Substitutions in a nanobody directed at MJ0652

The target was the probable RNA-binding protein MJ0652 from Methanocaldococcus jannaschii.

Target sequence: MVIFMTEEQKRKLTGKMKRMLRAKAHHLEPVVWVGKEGSEKVIKEVDRQLKERGLIKVKVRKAALLYEDKYEIAEKLAKACDAEVVSVVGHVITLFRPREGWKKYLAKKPKKKVKKDEKIIELFEKFKKKAVKE

Starting nanobody, numbered sequentially along the chain: QVQLQESGGGLVQPGGSLRLSCAASGFTLEYSSMSWVRQAPGEGREWVSSILFGGGNTFYAKSVKGRFTIARDNVKNTLYLLMDSLKSDDTAVYYCAKIRHGQDESTISWGQGTQVTVSS

Backbone model:
């Protein structure tokens, strides 16, 4: 069996939706903190906050970054809590799980090739430079 | 602790194909950004391809685009580089790399490398 990237990502937040959610989240304060004991310890609280609020910020403390990558924390929490990562800015992760459920956020039709997010391209270019210099 | 072990290199004729593997342990590959980097004899390191965390966005160096495919198997926790239409210029040691984003800087964990030699 050929192993390629699958269609496992049936839910899709468009770039427009992510920008709108980032704007909505701008004034929110973090409601969960990831500390030295790691992201696993906060999964239940993140789930509870997402159930209540739908859109939350999670702050990653310096001590947590000694053991876990902030982007890995974001993906771990999102998957464990059935949420999507809206942004990772500094040490703050913005997560979204619609309180009404994902039904209206499912992809309706395959879209034409979508240009990659400008933020993702920027992150990739930084990684490329780092990998070559080392 | 992070460990990366490459395999699948070897000697191949021009136009041939190879599949490189990078077995990962000590972290979940699905949640990580991973890269392939190569180093030809007497040359500096050259970035080849990356796959980013989450949605699996992929990137390729111009020199390999259309010929190489980066992929991962989250069940086996293994990264792949499928190489087609190989050229002599592809001769190098190929390294798997994990990029970790810390507080102020990124760090890289490297595998030991696997030799790919393309010659007639």
């Amino acid at each position: 069996m050929v192993i390629f990237m699958t269609e496992e990502q049936k839910r899709k937040l468009t770039g427009k939706m992510k920008r709108m959610l980032r704007a909505k989240a701008h004034h929110l304060e973090p409601v969960v903190w990831v500390g030295k004991e790691g992201s696993e310890k906060v999964i239940k609280e993140v789930d509870r906050q997402l159930k209540e609020r739908g859109l939350i910020k999670v702050k990653v403390r310096k001590a947590a970054l000694l053991y876990e990558d902030k982007y890995e924390i974001a993906e771990k929490l999102a998957k464990a809590c059935d949420a999507e990562v809206v942004s990772v800015v500094g040490h703050v992760i913005t997560l979204f799980r619609p309180r009404e459920g994902w039904k209206k956020y499912l992809a309706k039709k395959p879209k034409k090739k979508v240009k990659k997010d400008e933020k993702i391209i920027e992150l990739f270019e930084k990684f490329k430079k780092k990998a070559v210099k080392e | 602790q992070v460990q990366l072990q490459e395999s699948g290199g070897g000697l191949v004729q021009p136009g041939g194909s190879l599949r490189l593997s990078c077995a990962a342990s000590g972290f979940t590959l699905e949640y990580s950004s991973m890269s392939w980097v190569r180093q030809a004899p007497g040359e500096g390191r050259e970035w080849v391809s990356s796959i980013l965390f989450g949605g699996g966005n992929t990137f390729y160096a111009k020199s390999v685009k259309g010929r190489f495919t980066i992929a991962r198997d989250n069940v086996k926790n293994t990264l792949y580089l499928l190489m087609d239409s190989l050229k002599s210029d592809d001769t190098a040691v190929y390294y798997c790399a994990k990029i970790r984003h810390g507080q102020d800087e990124s760090t890289i964990s490297w595998g030991q490398g696997t030799q790919v030699t393309v010659s007639s």

All structures and effects on binding described here were computed rather than measured.

The first variant, S32A/T58I/G102R, was predicted to help binding and became the current lead. The starting nanobody could not be placed reliably on the target, whereas this variant adopted a defined pose. In it, A32 in CDR1 rested against target E72, while I58 in CDR2 only grazed target K116, and R102 in CDR3 brushed target L65 and L66. Because the substitutions came together, none could be credited alone.

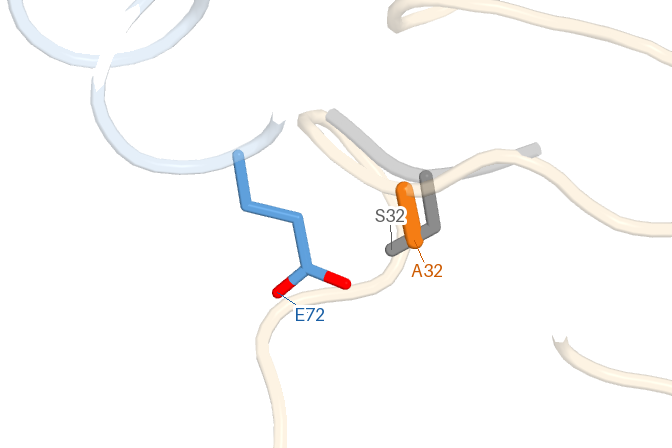
S32A beside target E72, with the old side chain in gray, the new one in orange and the target in blue. Each close-up shows one of several predicted models, with close polar atoms joined by dashes; only those that persist from model to model count as bonds in the text.

A32H/S35L/F53V greatly weakened predicted binding and was discarded. In the current lead, CDR1 residues A32 and S35 lay against target E72 and F127, respectively, and F53 in CDR2 sat among target Y71, I120 and L123. The variant had no dependable pose. Larger side chains at 32 and 35 may have crowded the interface, or valine may have been too small for the hydrophobic patch that F53 covered.

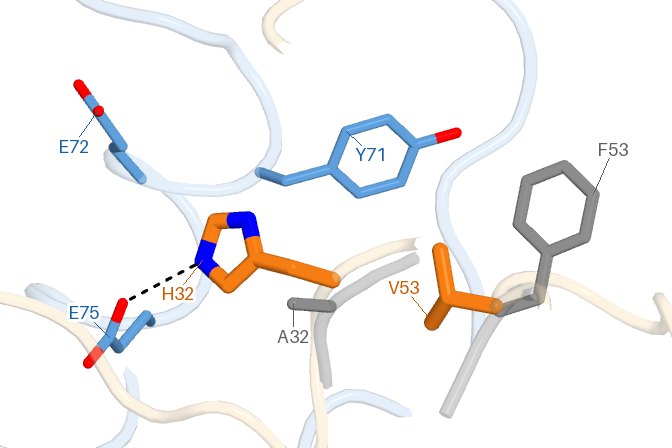
F53V and A32H with target Y71, E72 and E75, the parent binder superimposed on the new pose.

With H101N in CDR3, the modelled hold on the target was essentially unchanged, and histidine was kept. Asparagine reproduced its backbone and side-chain hydrogen bonds to target D69 and its packing against target D69 and Y71. A smaller polar residue therefore appeared able to do the same job.

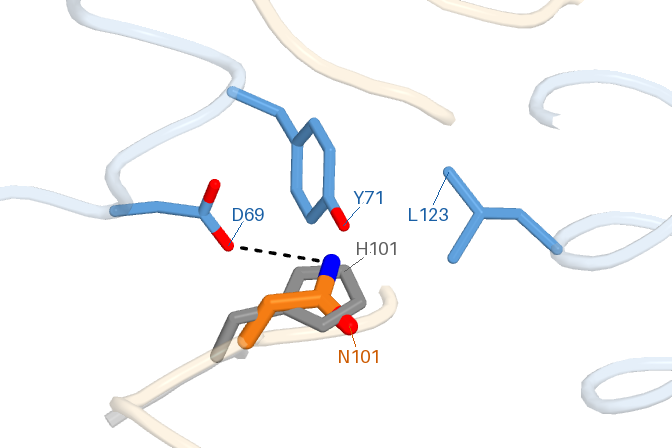
H101N with target D69, Y71 and L123.

The I99V change in CDR3 made little difference to the prediction and was not carried forward. Valine, like isoleucine, lay against target F127. Binder L52 gained contact with that ring while binder I108 lost it, so trimming one carbon seemed only to redistribute the packing.

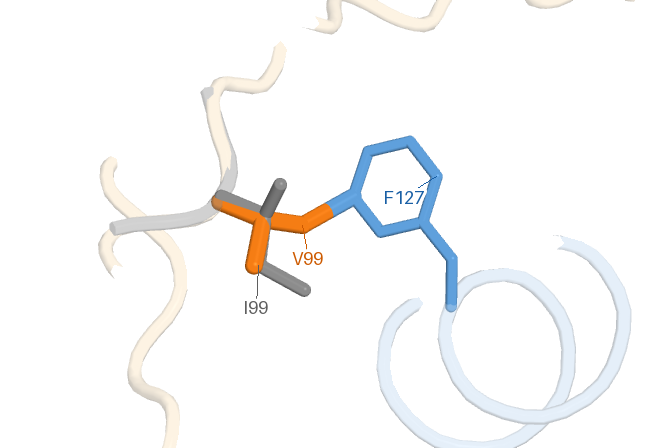
I99V with target F127.

N57Y in CDR2 seemed not to matter for computed binding, and the current lead stood. Tyrosine preserved the asparagine's contact with target I120 and added packing and a hydrogen bond with target R11. Losses elsewhere, including the contact between binder S50 and target F124, may have offset these additions.

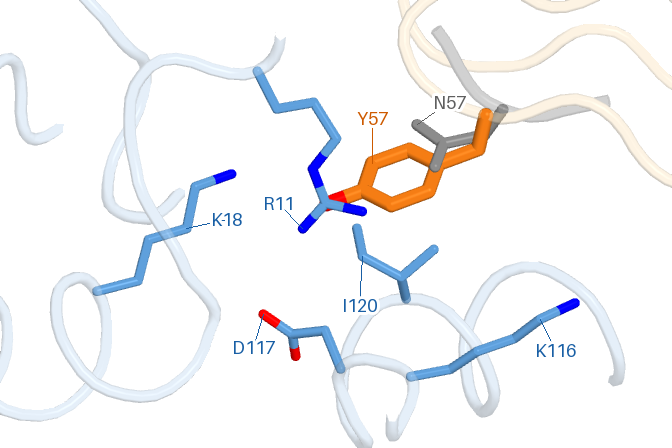
N57Y with target R11, K18, K116, D117 and I120.

S50I/F59I/K98H weakened predicted binding and was rejected. In CDR2, I50 reached target I120 as well as the F124 that serine had touched, but I59 only skimmed target D117 and I120, where phenylalanine had packed against K116, I120 and F124. In CDR3, the salt bridge from K98 to target E72 became a hydrogen bond from histidine, which is mostly uncharged at neutral pH. The pose also moved, and binder E30 lost its salt bridge to target K79. The loss of aromatic packing and of charge pairing could each have contributed.

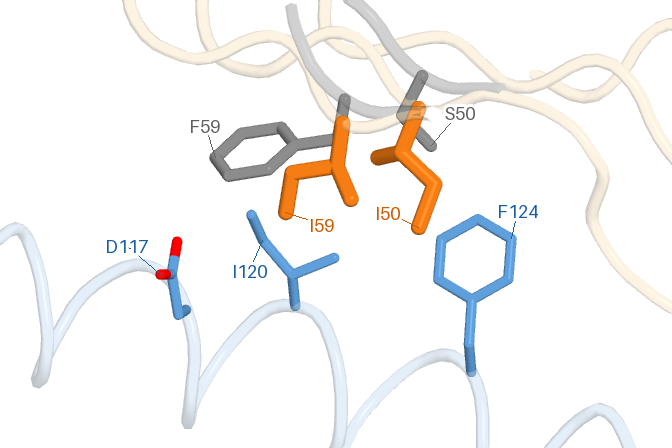
F59I and S50I with target D117, I120 and F124, the parent binder superimposed on the new pose.

With I99A, the predicted hold on the target tightened greatly, and this variant became the current lead. Alanine still touched target F127, and binder S33 and A97 now joined it against the ring, while binder L52 gained contact with target L123. Isoleucine and valine both branch close to the backbone and had performed alike. Removing that branch probably allowed the surrounding nanobody surface to settle around target F127.

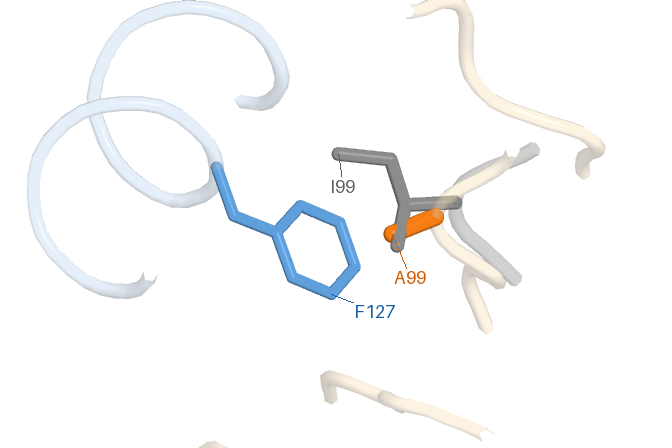
I99A with target F127.

The M34F change in CDR1 was predicted to hurt, so methionine stayed. Both residues made only glancing contact with target F127, but the variant lost the packing of binder A97 on that ring and of binder F59 on target I120, despite gains elsewhere. This position usually points into the nanobody core, where a rigid ring may have displaced neighbouring interface residues.

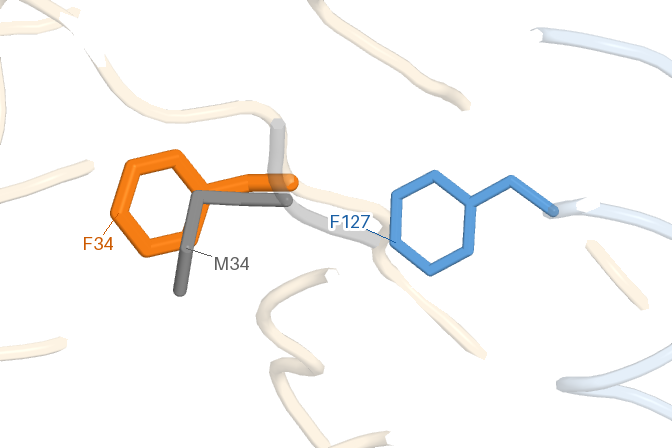
M34F with target F127.

E105D in CDR3 appeared to harm binding in the model and was set aside. The glutamate had no persistent target contact at this stage, and the shorter aspartate scarcely reached target K130. New interactions appeared elsewhere, including a salt bridge from binder R45 to target E134, so the contacts did not explain the decline.

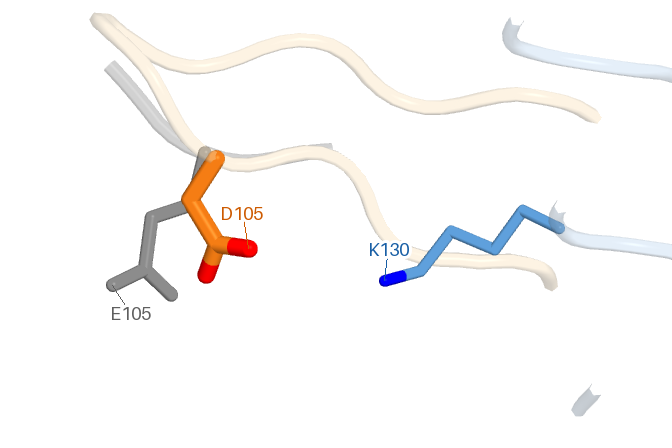
E105D with target K130.

G54H in CDR2 left predicted binding about the same and was not adopted. Glycine had hardly met target E75, whereas histidine packed against it and formed hydrogen bonds to target Q9 and E75. Such polar bonds may do little more than replace bonds to water, and the variant also brought binder E30 near the like charge of target E8.

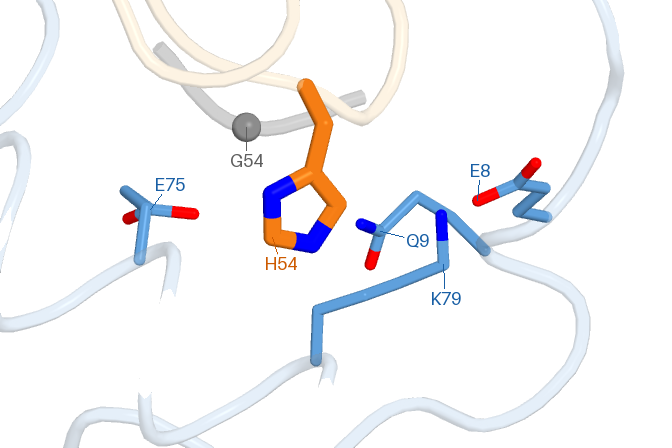
G54H with target E8, Q9, E75 and K79.

With S106P in CDR3, the computed hold on the target tightened, and the variant became the current lead. Proline kept the backbone hydrogen bond that serine had made to target K130 and added packing against target K126 and K130. Along the same loop, R100 gained a hydrogen bond to the backbone of target L65, and D104 gained a hydrogen bond to target Y71 and a salt bridge to target K119. The proline ring probably suited the aliphatic stems of the lysines and may also have steadied the loop.

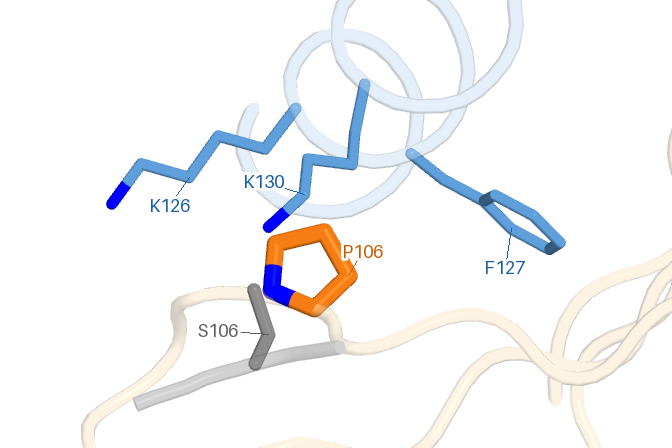
S106P with target K126, F127 and K130.

The I58Q/R100L/H101Y change was predicted to hurt severely, gave no reliable pose and was dropped. In the current lead, I58 was marginal to the interface, but R100 formed hydrogen bonds to the backbone of target L65 and L66, and H101 bonded to target D69. A leucine side chain cannot donate hydrogen bonds, and tyrosine may have been too large for a site that accepted histidine and asparagine. The individual effects could not be separated.

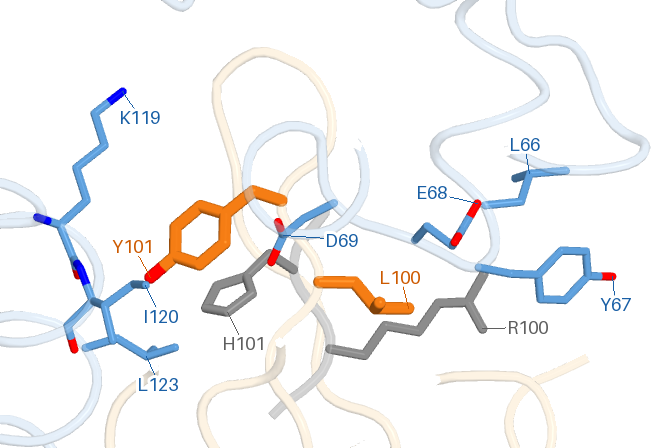
H101Y and R100L with target L66, Y67, E68, D69, K119, I120 and L123.

D104Y in CDR3 seemed to impair modelled binding and was not retained. Although near the like charge of target E122, the aspartate had formed salt bridges with target K70 and K119, a hydrogen bond with Y71 and a packing contact with L123. Tyrosine merely brushed target K126, and binder E105 lost the salt bridge it had by then formed with that lysine. A compact, negatively charged residue appeared better matched to this lysine-rich site.

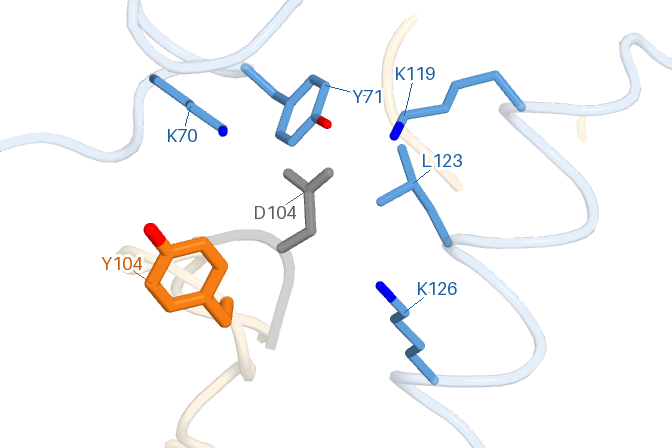
D104Y with target K70, Y71, K119, L123 and K126.

F59P/D104Y/E105Q sharply weakened predicted binding, and the current lead remained. The variant could not be positioned with any certainty. Besides the aspartate at 104, it lacked the F59 ring that had covered target K116, I120 and F124, and the E105 charge that had paired with target K126. Proline might also have distorted the strand at position 59. Since D104Y alone had cost less, one or both of the other substitutions probably added to the damage.

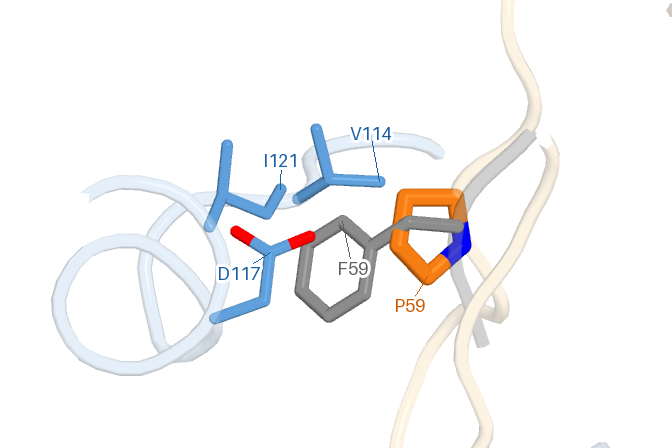
F59P with target V114, D117 and I121, the parent binder superimposed on the new pose.

With D104L, the predicted hold on the target loosened, and aspartate was kept. Leucine found no lasting target contact to replace the salt bridges and hydrogen bond. The pose shifted, separating binder R45 from target E134 and binder L52 from target L123. Together with D104Y, this suggested that neither aliphatic nor aromatic bulk could stand in for the carboxylate.

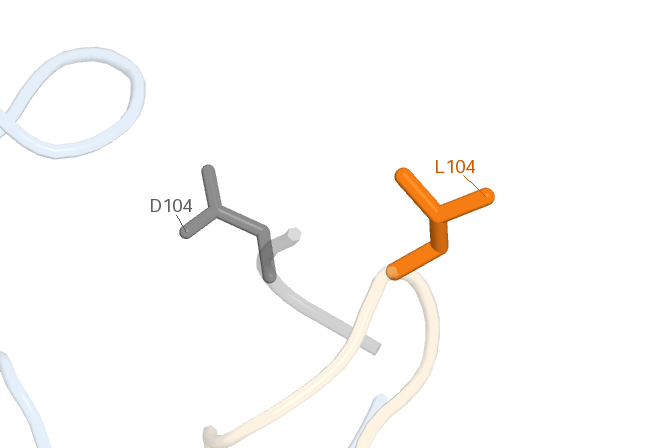
D104L, with the parent binder superimposed on the new pose.

The best design overall carried S32A/T58I/I99A/G102R/S106P. It had a confidently modelled interface and was predicted to bind far better than the starting nanobody.

Final sequence: QVQLQESGGGLVQPGGSLRLSCAASGFTLEYASMSWVRQAPGEGREWVSSILFGGGNIFYAKSVKGRFTIARDNVKNTLYLLMDSLKSDDTAVYYCAKARHRQDEPTISWGQGTQVTVSS

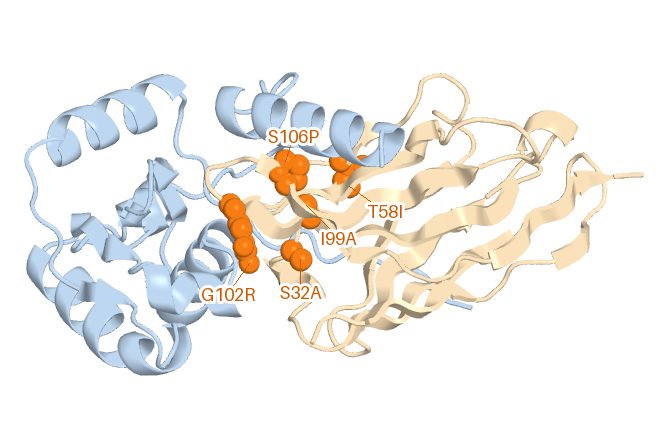
The final complex, with the target in pale blue, the binder in pale orange and the side chains that differ from the start as orange spheres.

Overall, the predictions favored a binder that covered the hydrophobic helical face formed by target I120, L123, F124 and F127. Large nonpolar binder residues, W47, L52, F53 and F59, covered the first three, whereas target F127 was met mainly by small ones, S33, S35, A97 and A99. Single substitutions supported alanine over branched residues at binder position 99, proline over serine at 106 beside target K126 and K130, aspartate at 104 near target K70 and K119, and glutamate over aspartate at 105. Around this core, binder E30 and K98 paired with target K79 and E72, binder R100 bonded to the target backbone, and position 101 accepted either histidine or asparagine opposite target D69.

The predictions disfavored phenylalanine at binder position 34 and bulky uncharged residues at 104. Enlarging binder residues 32 and 35, removing the rings at 53 and 59, or removing the charges at 98 and 100 also looked risky, although these were tested only in combination. Extra hydrogen bonds from binder positions 54 and 57 brought no predicted advantage.